# Interface edits in a minibinder against a Loigolactobacillus bacteriocin immunity protein

The target was a bacteriocin immunity protein from Loigolactobacillus.

Target sequence: MMTKQVKVQQLELLTKWALADPAINTDVELVTLLREIQVAAVKGQLFYDDRQQFQPLVSRYTRQHQMRTPTVLTKLLALVRTPRAWSGL

Starting binder sequence: EFRFFFSRSDRREERLFMLMIRWFSEQFDELFGEEIRPRRIMKFLMRKFLEILRRFGGSGSEDEIVDEFIDFMLDFLVRYERRRLENQ

The two are predicted to dock like this:
Amino acid sequence: MMTKQVKVQQLELLTKWALADPAINTDVELVTLLREIQVAAVKGQLFYDDRQQFQPLVSRYTRQHQMRTPTVLTKLLALVRTPRAWSGL
Amino acid sequence: EFRFFFSRSDRREERLFMLMIRWFSEQFDELFGEEIRPRRIMKFLMRKFLEILRRFGGSGSEDEIVDEFIDFMLDFLVRYERRRLENQ
């Protein structure tokens, strides 16, 4: 199981990486959500996409960009996935 | 299995499926450094794609159908990634 500290470090690193990527940082909806994740990570806090807003944005991005998805987005999706599955044990 | 009432739609739907499967295979390889077993996963993904097509019933836009299937495949990739991280 990934520790909170490692997960927060990954969120900070991956959001910094994604926000610097010109393929991503021209997409206003993605940038808005990525900045929210980054702000939480900088404060040492986890971010959970409780409203399930992130995945539809990545899906739309993929469709609009010739079925290309930067892997940083997929990794971020995995890190912000709500813990609903583990709470339903 | 794409041989339904929609002869023109059958060809287009098949091309969309194959394009998205190519994307899925590339994502899987890029993320995990392994080649997905196409036979088993192909049948599973095809069944899901047909389910999505039926649910939208020809009233949904192509963009909505594609987004829904990409969502499903991304969910699969995300669940696989989380399982790998837990097993380290």

All structures and binding effects described here were predicted by computation, and none was measured.

## 1. E30D

Binder E30, in helix 1, lay against target T71. For variant E30D, predicted affinity was similar to that of the reference (the best design so far, here the starting binder). The shorter aspartate only grazed target T71, and binder L31 lost target K75, suggesting that neither contact mattered much. The edit was not kept.

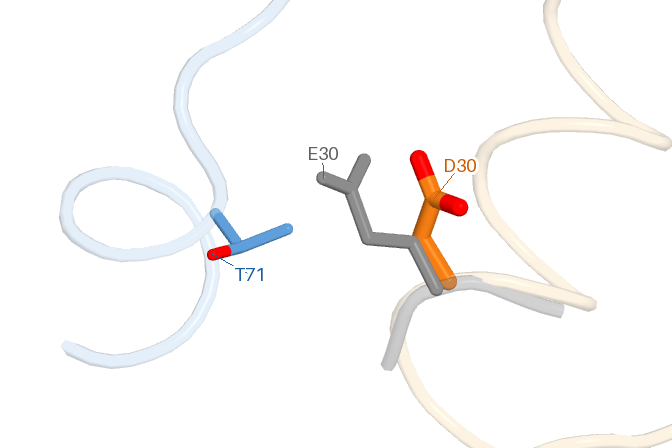
E30D beside target T71, with the old side chain gray, the new one orange and target residues blue. Here and below, any dashes link polar atoms that lie close in one sampled model; the text counts only contacts that most of the models share.

## 2. E26Q/I70N/D71Q

In binder helix 3, I70 nestled among target S59, T62, R63 and M67, while D71 hydrogen-bonded to target Q55 and S59. Binder E26 brushed target R68. Placed in the reference, these edits shifted predicted binding unfavorably and were dropped. No reliable binding pose emerged. A polar asparagine in the packed isoleucine site was a plausible cause, although the edits were not separated.

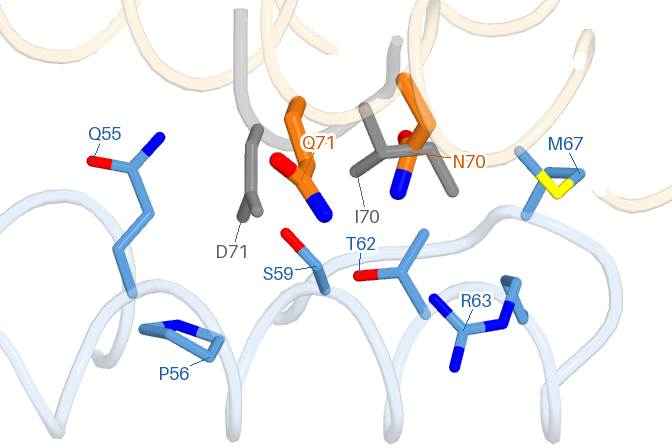
I70N and D71Q with target Q55, S59, T62, R63 and M67.

## 3. I70K

This variant changed only binder I70, the residue packed against target S59, T62, R63 and M67. Binding was expected to decrease relative to the reference, so isoleucine stayed. The complex could not be modelled with confidence. Lysine would bring positive charge near target R63, but the simpler inference, which also fitted asparagine, was that this site preferred a nonpolar side chain.

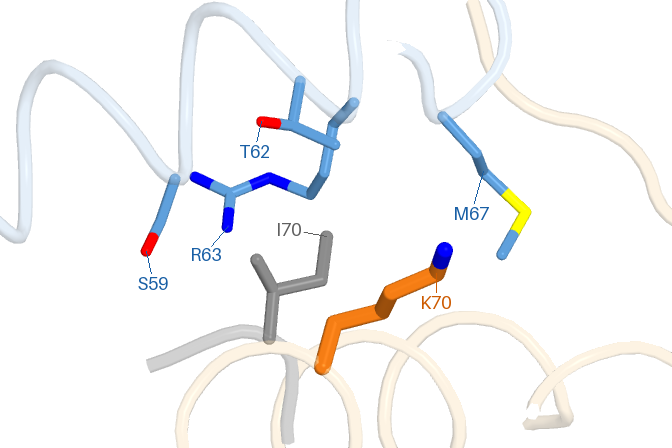
I70K with target S59, T62, R63 and M67.

## 4. V78Y

Binder V78, in helix 3, contacted target L77, A78 and R81. V78Y appeared to leave predicted affinity lower and was not adopted. Of those partners, tyrosine kept only R81. In helix 1, binder E30 gained a hydrogen bond, but Q27 and L31 lost contacts. The ring was probably too large to sit where valine had.

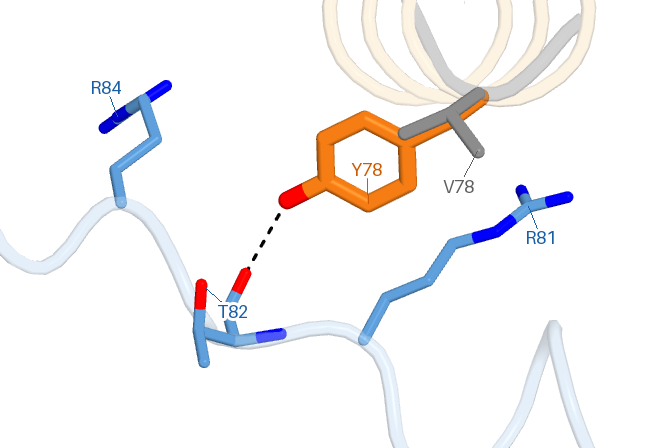
V78Y with target R81, T82 and R84, the old binder overlaid on the new pose.

## 5. D75E/V78W/E86I

Binder D75 formed a salt bridge with target R81, V78 rested on target L77, A78 and R81, and E86 grazed target M1. With these edits present, the binder's hold was predicted to loosen, and the reference stood. No dependable pose was found. Crowding by tryptophan would fit the tyrosine result, though the other edits may have contributed.

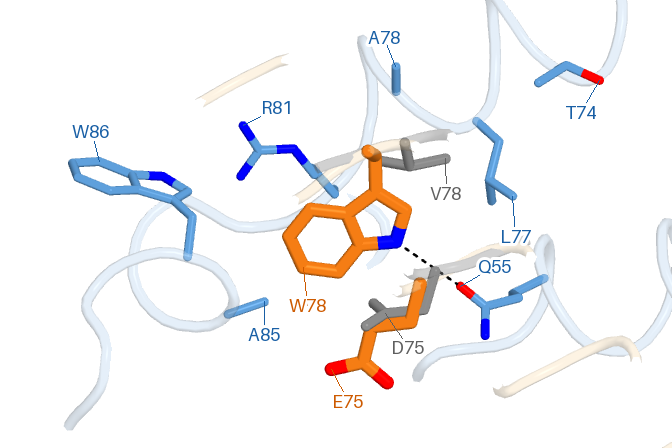
V78W and D75E with target Q55, L77, A78 and R81.

## 6. E30D/D75S/E81L

Binder E30 touched target T71, D75 paired with target R81, and E81 lay against target A78. The variant was predicted to bind more avidly than the reference, and replaced it.

Binder D30 still touched target T71, S75 traded the salt bridge for a hydrogen bond to target Q55, and L81 covered target K75 as well as A78. Binder Q27 gained a hydrogen bond to target T74, and binder R79 no longer sat near the like charge of target R81. Leucine plausibly suited the alanine methyl and the lysine's hydrocarbon stem better than glutamate had. Since E30D alone was neutral, the gain probably involved one or both of the other edits.

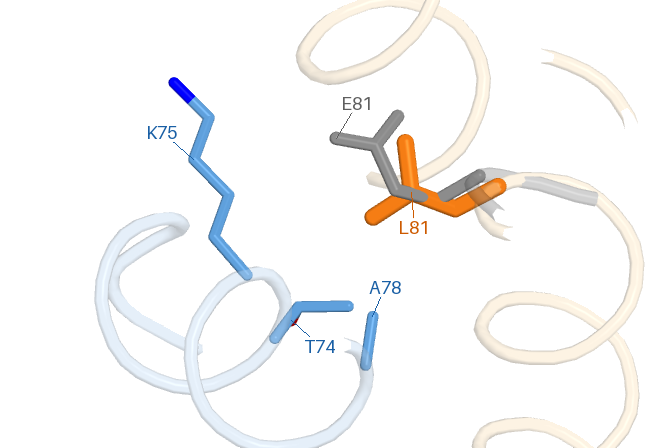
E81L with target T74, K75 and A78.

## 7. W23D

Binder W23, in helix 1, leaned on target T62 and M67 and hydrogen-bonded to target T69. For variant W23D, predicted affinity was higher, and it became the reference.

Aspartate contacted target M67 and R68 and hydrogen-bonded to both the backbone and side chain of target T69. Binder E26 gained a salt bridge to target R68, although binder R22 also came near that positive charge. A small hydrogen-bond acceptor apparently matched this target loop better than a bulky indole.

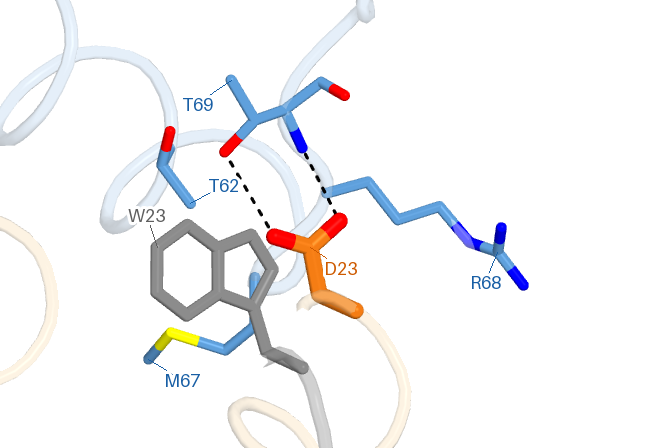
W23D with target T62, M67, R68 and T69.

## 8. S75D/L81T/R82K

Binder S75 hydrogen-bonded to target Q55, and L81 covered target K75 and A78. Binder R82 bonded to the backbone of target A78 and lay along target R81. In the reference, these edits shifted computed binding very unfavorably, and they were discarded.

Binder D75 regained the salt bridge to target R81, and T81 kept leucine's partners. Binder K82 lost the backbone bond and lay against target W86 instead, while binder D23 lost its bonds to target T69. The restored salt bridge seemingly could not offset these losses, though no single edit could be blamed.

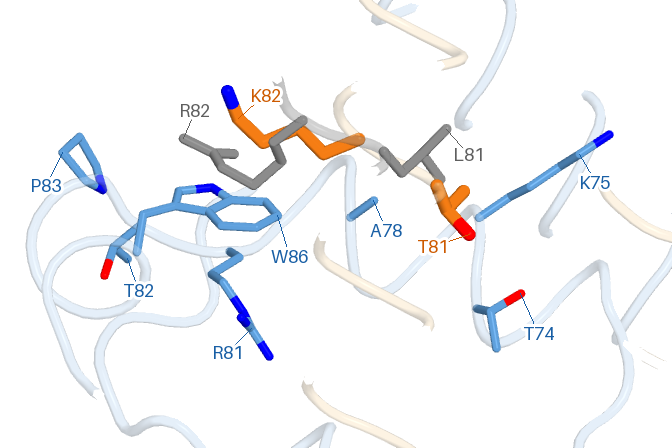
L81T and R82K with target K75, A78, R81 and W86.

## 9. M20A

Binder M20, in helix 1, packed against target M67. With M20A, binding was expected to stay level with the reference, which was retained. Alanine scarcely reached target M67, but binder I70 regained contact with it. Other binder residues around that methionine may have made the long side chain dispensable.

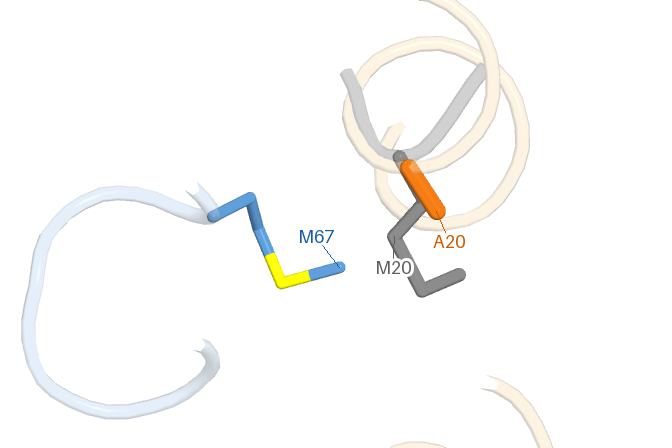
M20A beside target M67.

## 10. V66T

Binder V66, in helix 3, sat against target R63 and M67. V66T appeared to leave predicted affinity far lower and was rejected. The binder could not be placed reliably. Threonine is nearly valine's shape, with a hydroxyl replacing a methyl, so the likely cost was polarity in a nonpolar contact.

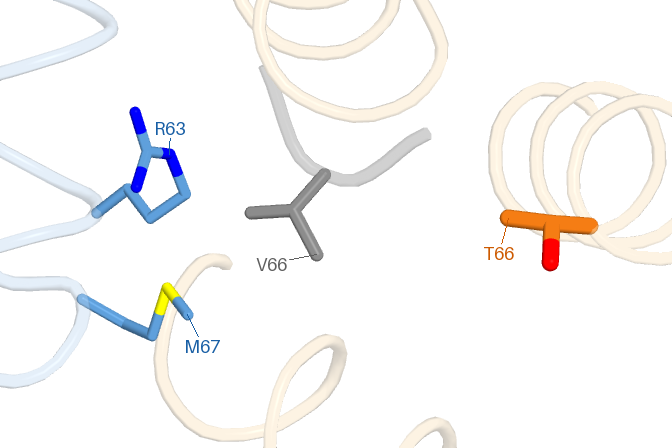
V66T with target R63 and M67, the variant overlaid on the earlier design's pose.

## 11. V78A

Binder V78 now touched target L77 and A78. With alanine present, the binder's hold was predicted to loosen sharply, so valine stayed. Alanine kept both partners, while nearby contacts rearranged: binder D71 and L74 lost target Q55 and gained target S59 and T69, respectively. The contacts alone did not explain so large a drop. Read alongside V78Y, the result suggested a site that alanine underfilled and tyrosine overfilled.

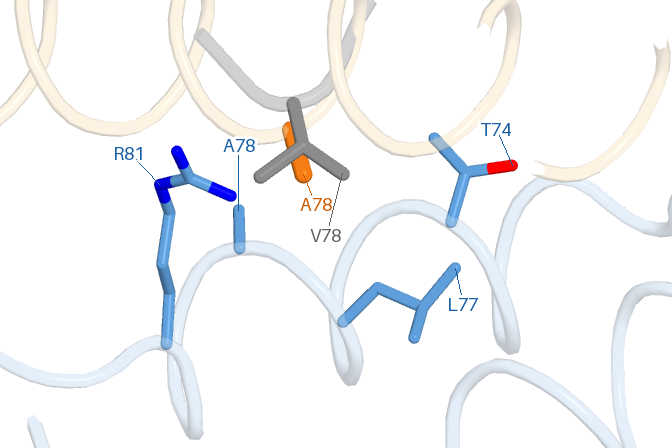
V78A with target T74, L77, A78 and R81.

## 12. D63W

Binder D63, early in helix 3, lay against target R63 and formed a salt bridge with it. The D63W variant was predicted to bind far less avidly than the reference and was set aside. It yielded no trustworthy pose. Loss of the charge pair, the added bulk or both could have been responsible.

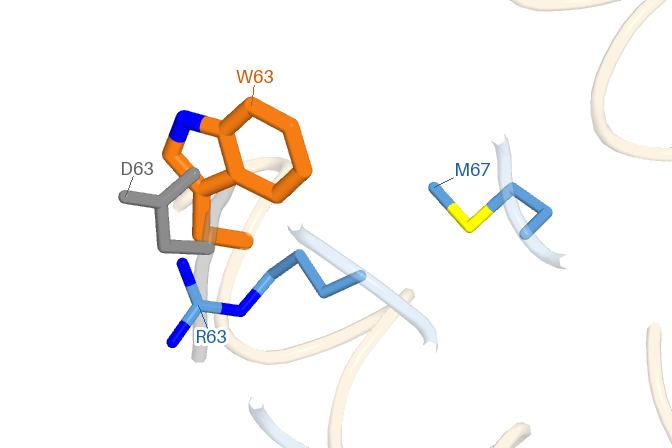
D63W with target R63 and M67.

## 13. D23Q/Q27Y/I70Y

Binder D23 and Q27 hydrogen-bonded to target T69, Q27 also bonded to target T74, and I70 contacted target S59, T62 and R63. For this variant, predicted affinity was far below that of the reference, and no edit was kept. The binding pose was uncertain. The edits may have disturbed both the polar network of helix 1 and the packing of helix 3.

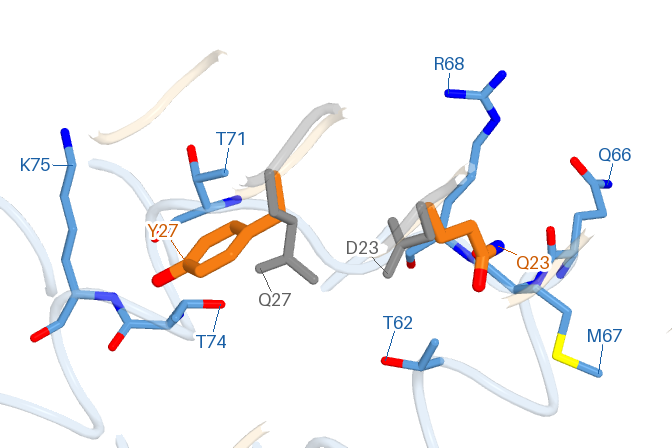
Q27Y and D23Q with target M67, R68, T71 and T74, the variant overlaid on the earlier design's pose.

## 14. L16Q/L77R/L85D

Binder L16 and L77 made only glancing contact with target M67 and T74, respectively, while binder L85 rested on target M2. Introduced into the reference, the edits shifted modelled binding very unfavorably and were dropped. No convincing complex formed in the model. Replacing three leucines with polar or charged residues may have cost nonpolar contact or destabilized the binder's own helices.

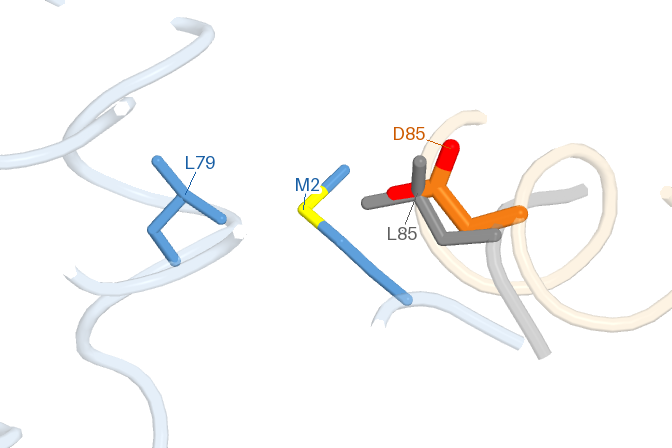
L85D with target M2 and L79.

## 15. D30T/D63Y/V78Y

Binder D30 hydrogen-bonded to target T71, D63 paired with target R63, and V78 touched target L77 and A78. With these edits, binding was expected to decrease greatly, and the reference stood.

The binder adopted a different pose, with T30 on target D21, Y78 on target Q9 and L13, and Y63 lacking a consistent partner. Aromatic residues at binder positions 63 and 78 had each been unfavorable alone, so both probably contributed.

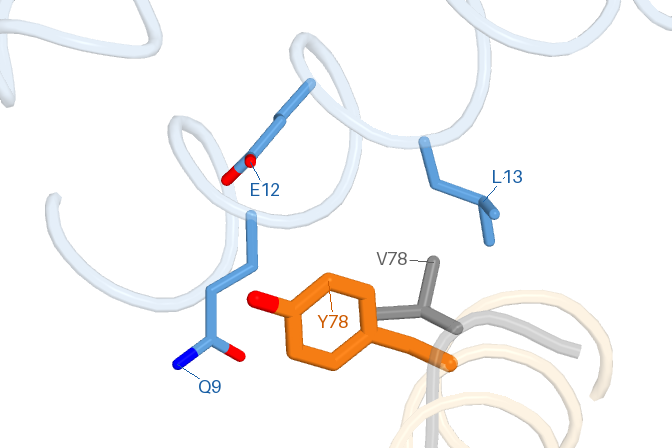
V78Y with target Q9, E12 and L13, the old binder overlaid on the new pose.

## 16. M20Q/R79K/R82Q

Binder M20 touched target M67, R79 had no stable target partner, and R82 contacted target A78 and R81, bonding to the backbone of A78. The edits appeared to leave computed affinity far lower and were not retained. No pose could be assigned confidently. As in variant 8, losing binder R82 was a plausible but unisolated cause; a polar glutamine beside target M67 was another.

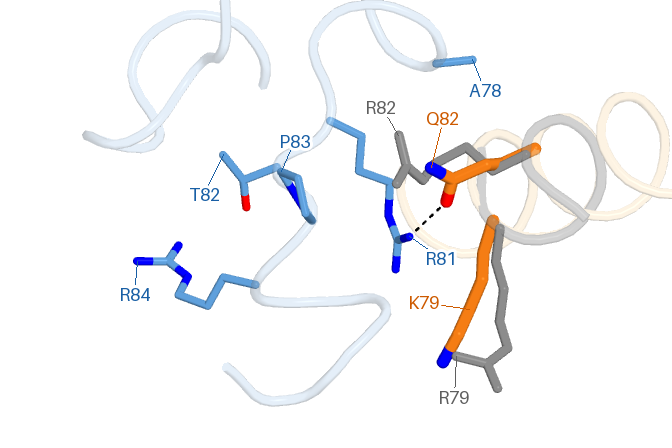
R82Q and R79K with target A78, R81, T82 and P83.

## 17. E26R/F76I/L85M

Binder E26 formed a salt bridge with target R68, F76 had no consistent target contact, and L85 touched target M2. With these edits present, the binder's hold was predicted to tighten, and the variant became the reference.

Binder R26 gave up the salt bridge for hydrogen bonds to target T71 and the backbone of target T69, while binder D23 and D30 each lost a bond in that region. Binder M85 reached target M2, A78 and L79 and made a backbone-to-backbone hydrogen bond with M2. Binder I76 remained out of steady contact. The longer reach of arginine or methionine could explain the gain, but neither was tested alone.

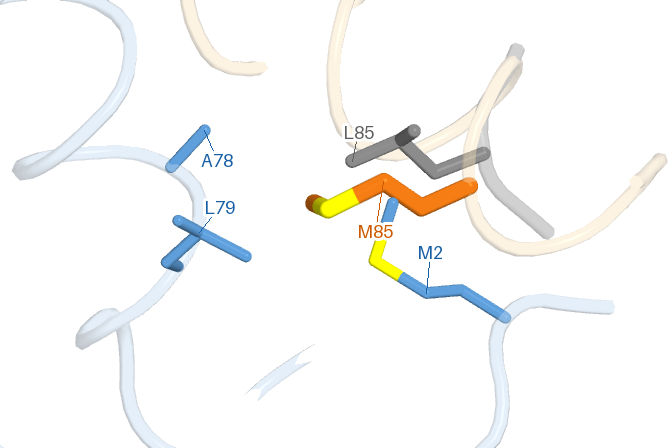
L85M with target M2, A78 and L79.

## 18. L19F/D67R/V78F

Binder L19 lay on target M67, D67 formed a salt bridge with target R63, and V78 contacted target L77 and A78. The variant was predicted to bind far less avidly than the reference and was rejected. Modelling gave no reliable complex. Repulsion from target R63 and another ring at binder position 78 were both likely liabilities.

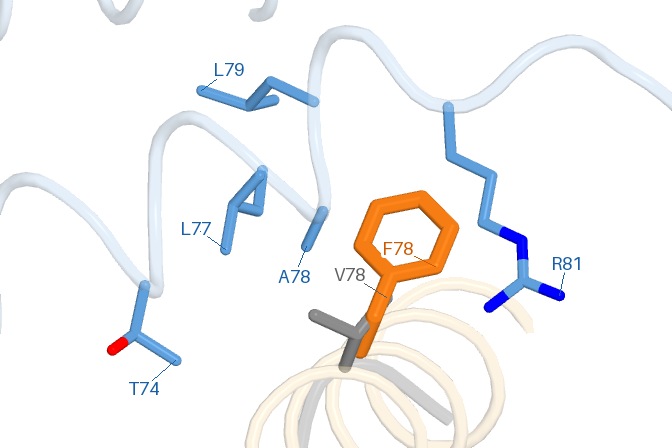
V78F with target T74, L77, A78 and R81, the variant overlaid on the earlier design's pose.

## 19. D67K/V78A/Q88M

Binder D67 paired with target R63, V78 touched target L77 and A78, and the terminal Q88 shared a backbone hydrogen bond with target M1. For this variant, predicted affinity was far lower, and the reference was unchanged.

Binder A78 and M88 preserved the old contacts. Binder K67 still touched target R63, but the salt bridges from binder positions 63 and 67 were both gone. V78A had been very unfavorable alone, and the charge reversal may have added to its cost.

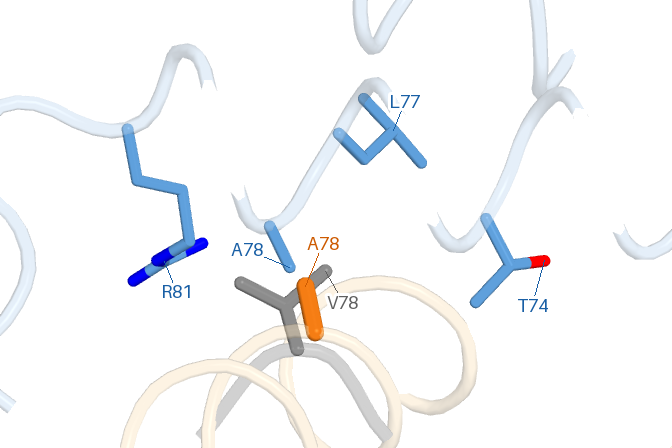
V78A with target T74, L77, A78 and R81.

## Final design and target preferences

The best design was variant 17, which carried W23D/E26R/E30D/D75S/F76I/E81L/L85M relative to the start. It was predicted to bind far better than the starting binder, and its interface was modelled with confidence.

Final binder sequence: EFRFFFSRSDRREERLFMLMIRDFSRQFDDLFGEEIRPRRIMKFLMRKFLEILRRFGGSGSEDEIVDEFIDFMLSILVRYLRRRMENQ

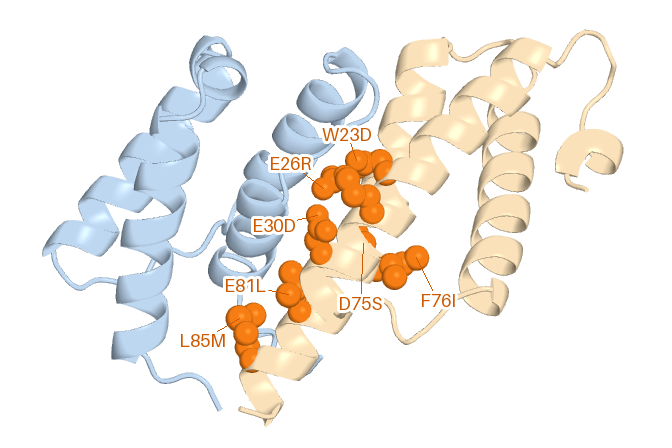
The final complex, with the target pale blue, the binder pale orange and side chains that differ from the start as orange spheres.

The predictions favored a row of aliphatic side chains along binder helix 3: V66 against target R63 and M67, I70 against target S59, T62 and R63, and V78 against target L77 and A78. Single edits supported all three positions, and at 78 valine outperformed both smaller and larger residues. Binder L74 packed between them but was never varied. At one end of this row, the predictions favored acidic binder residues at 63 and 67 facing target R63. Toward the other, they favored binder S75 bonding to target Q55, nonpolar L81 and M85 around target A78, and R82 bonding to the target backbone, although that evidence came from combined edits.

On binder helix 1, the predictions favored hydrogen-bonding side chains facing target T69, T71 and T74: most clearly aspartate at 23, accompanied by arginine at 26 and glutamine at 27. Binder positions 20 and 30 tolerated shorter residues, and the salt bridges from binder positions 26 and 75 were dispensable. The changes to avoid, according to the predictions, were polar residues at binder positions 66 and 70, aromatic rings at 63 and 78, alanine at 78, and probably positive charge at 67 or loss of arginine at 82.